# Fitting a nanobody to a site of mixed chemistry

How does a binder cover oily side chains when charged ones stand right beside them? Our site, on a translational machinery protein from Burkholderiales, poses that problem. Its helical face mixes leucine and tyrosine with arginine and lysine, next to a strand and loop bearing acidic residues. All structures and binding outcomes here come from computation, not measurement.

Target: MSTYHAVVWMDQKEAHVMHFDAESMQAERVKSRSHHQRAAGQLQKDTHHAGMTEKEAAEYFGAIAQALEGSQEVLVLGPARMHEEFKEWTAKHLPAAAKTIVGSEKADHPTDGQVVALARRYFHKFDNMAGKAGGR

Starting nanobody: QVQLQESGGGLVQAGGSLRLSCAASGYTSSIFYMGWYRQAPGKEREFVAAIWLDILETYADSVKGRFTISRDNAKNTVYLQMNSLKPEDTAVYYCAADLEDEEGYDYWGQGTQVTVSS

Backbone model:
């Protein structure tokens, strides 16, 4: 399902990408192969993105950006800095996709349902900020 | 009915700090959102910062790193700590809130003036 709004919650292991509208949500997970494939006791020598090589970062962040395709406004969340790294990487490598990211905020371990509830309310207020504050 | 009372505004020199407070009363259901907007003369009201269900804090890009929002759960009060103030921060600051069961309807305070001089 391709929707106008999407939200992603992500850390070093995986990203939960959710496309939603007022009544429905479709979720998918994008896994970081670098977190699941590292050999025991071996460190990466060329680490640029929270313990990932540039190649590993491109694979993980690129897959997230592809999962977000079609959405016009995207909120990016995470418990630490990985979501900020994704925003920065996207601005550098995929500037058209970066323009859809309207926020990048810290959110500590919510459920997928909590993430979508927050995102719906966030976009309701964000979509109204251009002309006036809410209230009927 | 829900009432929001702002305080802490005033005159301050550039580089200074102020702390705004917003106390909420009269609500009958849980508050989903509390936050701050500002309006400078001749300009549209703009978002500043908000706290959502004590899970998410959001900030306008223009204030990120300088302003901090926080909530005192015991007093139902939200604070905006404003550091490194600039003349362009001069505005009337409004507290806003909505309730979990009244999505799409915001309650507003009366506003408090913040003036940042050269």
């Amino acid at each position: 399902m391709s929707t106008y709004h999407a939200v992603v919650w992500m850390d070093q292991k995986e990203a939960h990408v959710m496309h939603f509208d007022a009544e429905s949500m479709q979720a998918e997970r994008v896994k970081s192969r670098s977190h699941h494939q590292r050999a025991a006791g071996q460190l990466q020598k060329d680490t640029h993105h929270a313990g990932m090589t540039e190649k590993e970062a491109a694979e993980y962040f690129g897959a997230i950006a592809q999962a977000l395709e079609g959405s016009q406004e995207v909120l990016v969340l995470g418990p630490a800095r990985m979501h900020e790294e994704f925003k920065e990487w996207t601005a550098k490598h995929l500037p058209a996709a970066a323009k859809t990211i309207v926020g990048s905020e810290k959110a500590d371990h919510p459920t997928d349902g909590q993430v979508v509830a927050l995102a719906r309310r966030y976009f309701h207020k964000f979509d109204n900020m251009a002309g006036k504050a809410g209230g009927r | 009915q829900v009432q929001l009372q702002e305080s802490g505004g005033g005159l301050v020199q550039a580089g200074g700090s102020l702390r705004l407070s917003c106390a909420a009363s009269g609500y009958t259901s849980s508050i989903f959102y509390m936050g701050w907007y500002r309006q400078a003369p001749g300009k549209e009201r703009e978002f500043v910062a908000a706290i959502w269900l004590d899970i998410l804090e959001t900030y306008a890009d223009s204030v990120k790193g300088r302003f901090t929002i926080s909530r005192d759960n015991a007093k139902n009060t939200v604070y905006l700590q404003m550091n490194s103030l600039k003349p362009e921060d001069t505005a009337v600051y409004y507290c806003a809130a909505d309730l979990e069961d009244e999505e799409g309807y915001d309650y507003w305070g009366q506003g408090t003036q913040v003036t940042v001089s050269s």

Numbering runs sequentially along each chain, without an antibody numbering scheme. Each step mutates the incumbent, the best nanobody so far, and is judged against it.

## 1. T58P

Q: Does the T58P variant hold on to the target more tightly?

A: Seemingly not; its predicted grip loosens. In CDR2, T58 rests against target E105 and Y122, but the proline variant has no reliable pose. Proline's constrained backbone may suit this stretch poorly. The starting design stays.

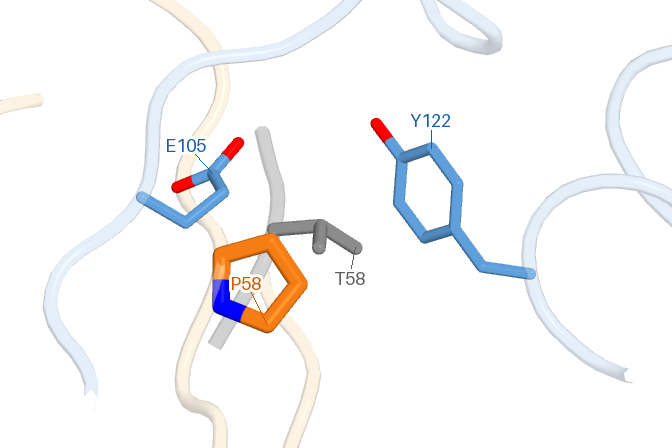
T58P near target E105 and Y122, with the old side chain gray, the new one orange and target residues blue. Here and below, any dashes link polar atoms that lie close in one sampled model; the text follows the consensus of the predictions, so the two can differ.

## 2. F32E, D98E and Y105M

Q: After F32E, D98E and Y105M, how well does this binder bind?

A: Probably less well, by prediction, so none is kept. F32 in CDR1 covers target L118 and R121. In CDR3, D98 forms salt bridges with target R121 and K125, while Y105 makes no lasting contact. The variant's placement is uncertain. Putting charge beside leucine could be costly, but no mutation is isolated.

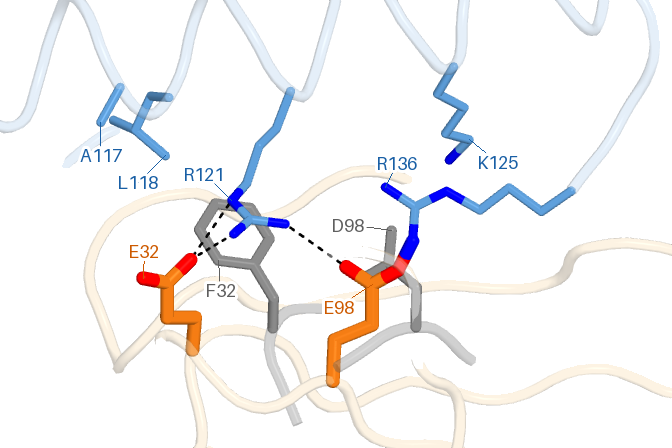
F32E and D98E near target L118, R121 and K125.

## 3. G104D

Q: Is G104D expected to increase affinity for the target?

A: Yes, an increase is expected. This CDR3 glycine only grazes target H124, whereas aspartate hydrogen-bonds to it. Supplying a polar partner for the histidine plausibly explains the gain. This becomes the incumbent.

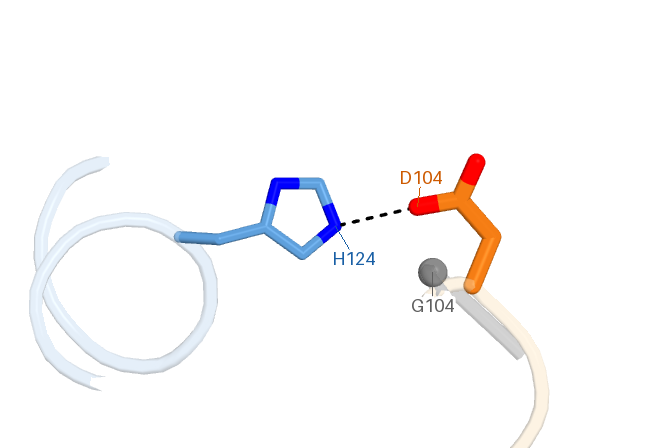
G104D beside target H124.

## 4. M34L, D98E and D106L

Q: Does the variant with M34L, D98E and D106L grip more tightly?

A: Seemingly yes, in the model, and all three carry forward. CDR1 position 34 has no lasting target contact either way. E98 keeps the salt bridges to target R121 and K125, while L106 in CDR3 gives up aspartate's bridge to K125 and merely brushes it.

Elsewhere, binder D104 settles against target H124, and binder I55 and E57 gain backbone-to-backbone hydrogen bonds with target D108 and K106, respectively. The nanobody may be seating better, though no single mutation can take the credit.

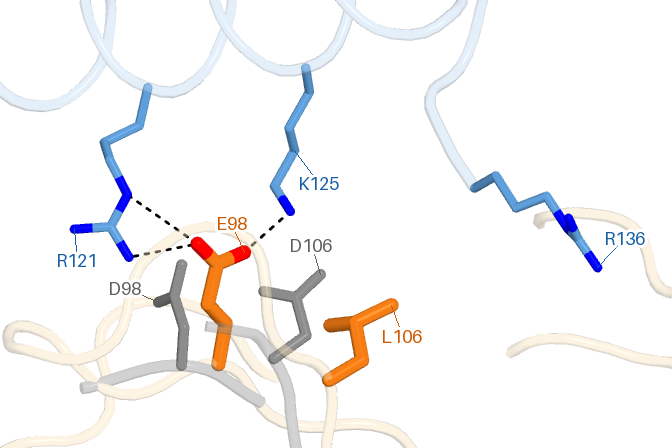
D98E and D106L near target R121 and K125.

## 5. Y33I

Q: After Y33I, how well does this binder bind?

A: Probably better, the prediction says, and I33 joins the incumbent. Both CDR1 side chains lie against target K125. Compact isoleucine may fit lysine's hydrocarbon stem better, though the contacts alone do not explain the gain.

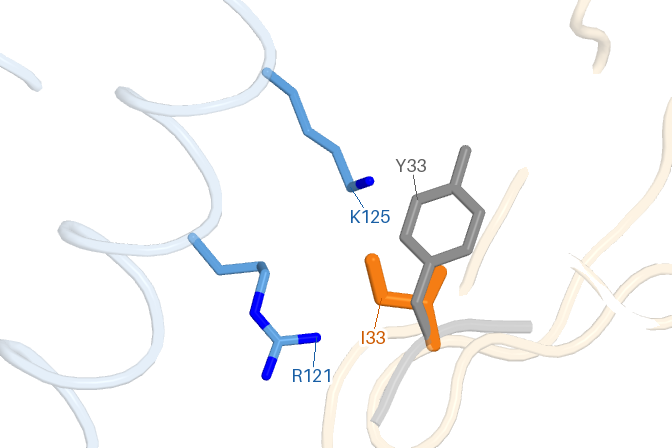
Y33I near target R121 and K125.

## 6. E103R and D104E

Q: Are E103R and D104E expected to increase affinity?

A: No; a large decrease is expected. In CDR3, E103 lies against target R121 and H124, forming a salt bridge with the arginine, and D104 hydrogen-bonds to H124. No dependable pose emerges for the variant. Charge reversal beside R121 is a plausible culprit, but lengthening residue 104 may also matter. Both are dropped.

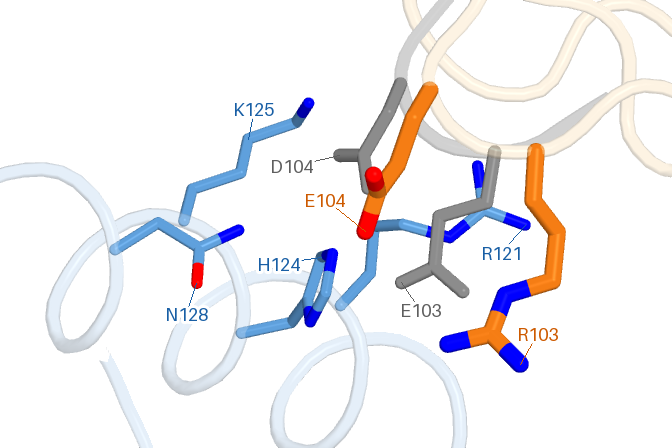
E103R and D104E laid onto the incumbent's pose, near target R121 and H124.

## 7. F32V and T58S

Q: Does the variant with F32V and T58S hold on more tightly?

A: Seemingly not; its predicted grip loosens greatly. V32 still touches target R121 but loses phenylalanine's contact with L118, and S58 loses threonine's contact with target E105. Backbone hydrogen bonds from binder I55 to target D108 and binder L99 to target R121 also vanish. The smaller side chains probably leave gaps. The incumbent stands.

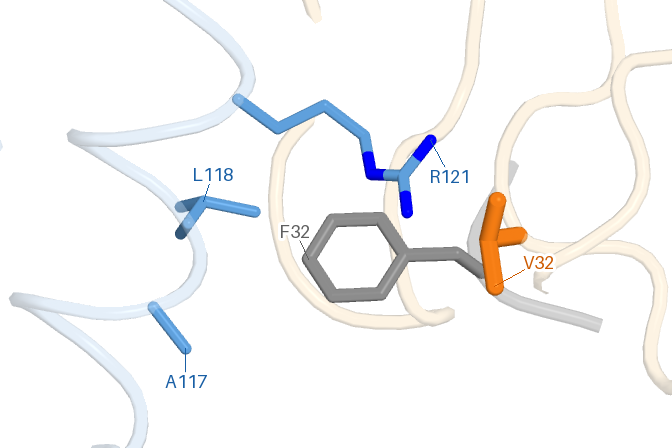
F32V near target L118 and R121.

## 8. E57P

Q: After E57P, how well does this binder bind?

A: Probably less well, as modelled, so E57 stays. Its CDR2 backbone hydrogen-bonds to that of target K106, which proline scarcely reaches. Binder I55 also loses target A107 and Q114, and binder T58 loses target E105. Proline lacks an amide hydrogen and may disrupt the backbone pairing.

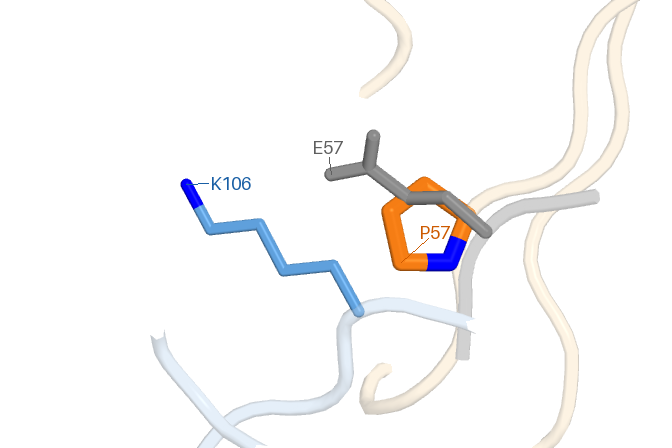
E57P beside target K106.

## 9. I33D

Q: Is I33D expected to increase affinity?

A: No; a large decrease is expected. Isoleucine leans on target K125, and with aspartate the model finds no convincing pose. An acid near lysine sounds attractive, but this position apparently needs nonpolar contact with the stem. I33 remains.

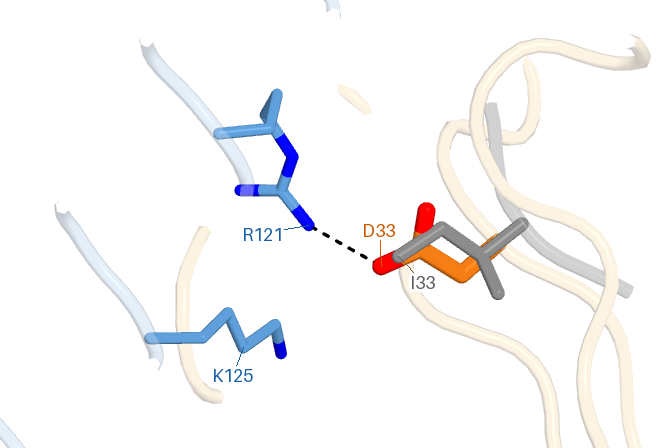
I33D near target R121 and K125.

## 10. L56V

Q: Does the L56V variant hold on more tightly?

A: Seemingly not; its computed grip loosens, and L56 stays. Leucine in CDR2 touches target E105 and L118. Valine keeps both and adds A107, so the contacts do not explain the loss. Its shorter shape may fill the space less snugly.

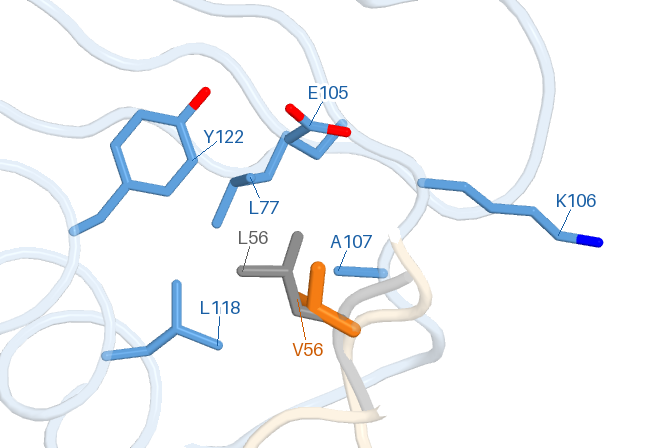
L56V near target E105, A107 and L118.

## 11. I55L

Q: After I55L, how well does this binder bind?

A: Probably less well, according to the prediction. I55 nestles among target A107, P110, Q114 and L118. Leucine keeps the backbone bond to target D108 but loses A107 and P110, although binder T58 gains target Y122. Isoleucine's branching seems to suit the target loop, and it stays.

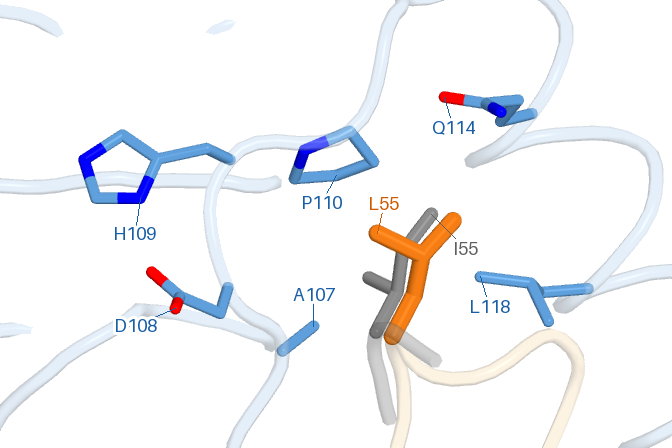
I55L among target A107, D108, P110, Q114 and L118.

## 12. I33L

Q: Is I33L expected to increase affinity?

A: No; a decrease is expected, and I33 is retained. Both isomers touch target K125, so the contacts offer no explanation. Taken with tyrosine and aspartate, leucine suggests that shape matters here as well as oiliness.

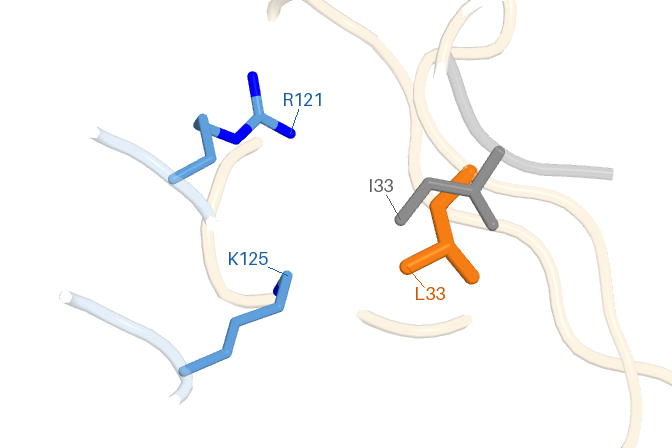
I33L near target R121 and K125.

## 13. E100P and E103D

Q: Does the variant with E100P and E103D grip more tightly?

A: Seemingly not; its predicted grip is far looser. Yet CDR3 position 100 keeps its backbone hydrogen bond to target R121, and D103 keeps the salt bridge to R121 and the contact with H124. Loop strain or shorter reach could be responsible, but the contacts cannot tell us. Neither is kept.

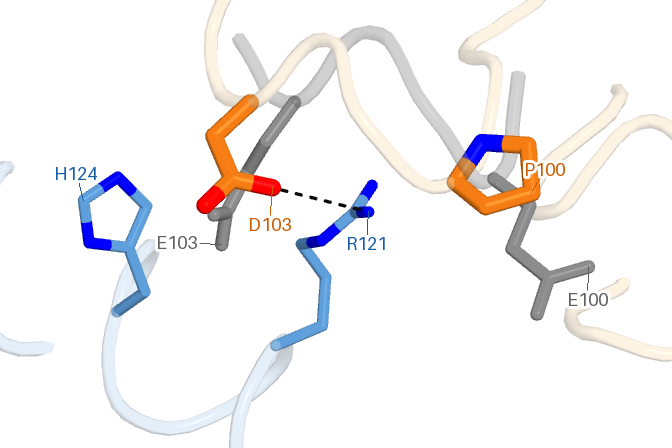
E100P and E103D near target R121 and H124.

## 14. L56F

Q: After L56F, how well does this binder bind?

A: Probably less well, in the model. Phenylalanine adds target L77 and Y122 to leucine's partners, E105 and L118, but binder I55 loses target A107. The ring may crowd its neighbor. Leucine, favored over both a smaller and a larger residue, stays.

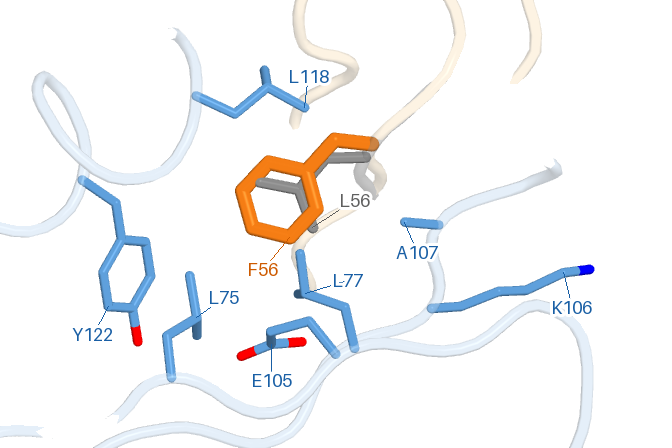
L56F among target L77, E105, L118 and Y122.

## 15. I33D, L53G and E103F

Q: Are I33D, L53G and E103F expected to increase affinity?

A: No; a large decrease is expected, with no trustworthy pose. The mutations remove isoleucine from target K125, a CDR2 leucine from target L118, and the acid paired with target R121. I33D is very costly alone, so we cannot judge the others. The incumbent stands.

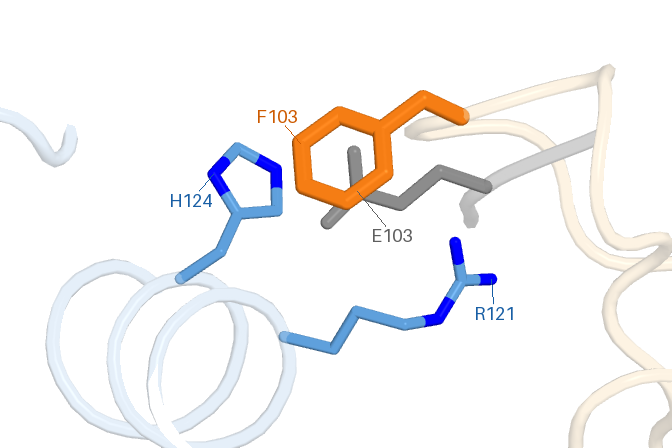
E103F near target R121 and H124.

## 16. L34M, W52L and E103P

Q: Does the variant with L34M, W52L and E103P hold on more tightly?

A: Seemingly not; its predicted grip loosens sharply, and its placement is unclear. L34 has no stable target contact, but W52 in CDR2 spans target L118, R121, Y122 and K125. Leucine offers less surface, and P103 cannot form glutamate's salt bridge. Either loss could matter. All three are discarded.

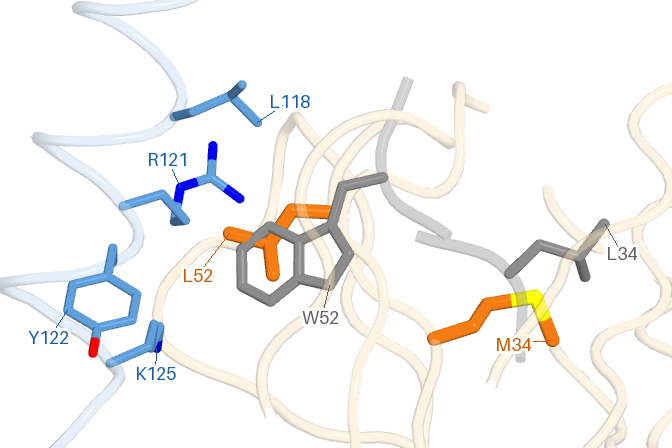
W52L and L34M, with target L118, R121, Y122 and K125.

## 17. D54G and E100K

Q: After D54G and E100K, how well does this binder bind?

A: Probably better, by prediction, and both enter the incumbent. CDR2 position 54 has no lasting target contact before or after. K100 keeps the backbone hydrogen bond to target R121, while binder L99 loses its own. The contacts leave the gain unexplained; glycine might ease a turn, or the altered charge might help.

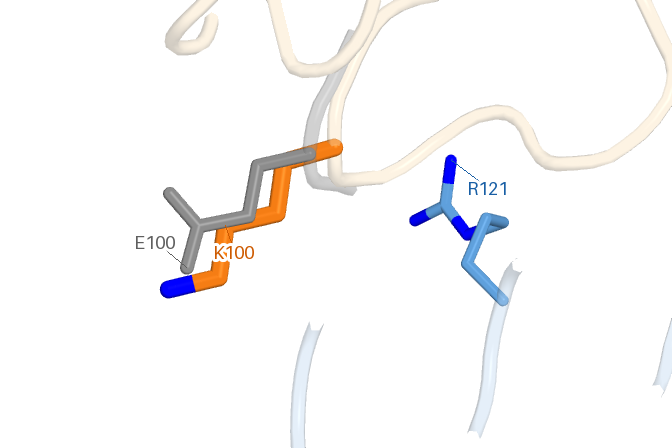
E100K beside target R121.

## 18. F32W, L56V and D104R

Q: Are F32W, L56V and D104R expected to increase affinity?

A: No; a large decrease is expected, and no pose is credible. The mutations enlarge the ring facing target L118 and R121, shorten the residue against target E105 and L118, and replace the acid bonded to target H124. Only L56V is known to lower predicted binding alone. None is kept.

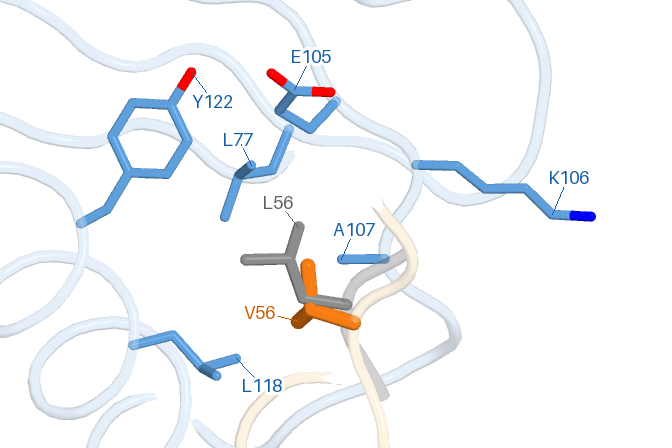
L56V laid onto the incumbent's pose, near target E105, A107 and L118.

## What this target wants

The best design comes from step 17 and carries Y33I, M34L, D54G, D98E, E100K, G104D and D106L. It is predicted to bind far better than the start, with a moderately confident interface.

Final nanobody: QVQLQESGGGLVQAGGSLRLSCAASGYTSSIFILGWYRQAPGKEREFVAAIWLGILETYADSVKGRFTISRDNAKNTVYLQMNSLKPEDTAVYYCAAELKDEEDYLYWGQGTQVTVSS

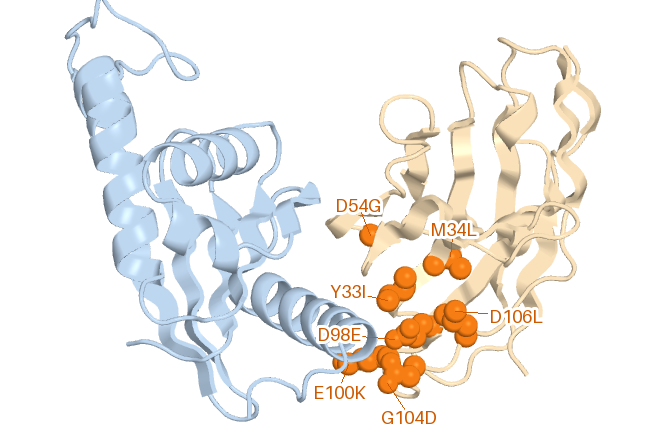
The final complex, with target pale blue, binder pale orange and side chains that differ from the start as orange spheres.

The predictions favor a well-fitted nonpolar patch around target L118, supplied by binder F32, W52, L53, I55 and L56. Shape counts: isoleucine is preferred at 55, leucine at 56, and isoleucine at 33 against target K125. Binder E57 contributes backbone pairing with target K106, and T58 rests against target E105 and Y122.

They also favor CDR3 acids in particular places: E98 facing target R121 and K125, E103 facing R121, and D104 facing H124. Binder position 100 reaches R121 through its backbone and need not be acidic.

Avoid proline at binder positions 57 and 58, and aspartate at 33. Be wary of replacing F32, W52 or E103, though that evidence comes only from combined mutations. On this site, the predictions reward fit more than added bulk or a longer list of contacts.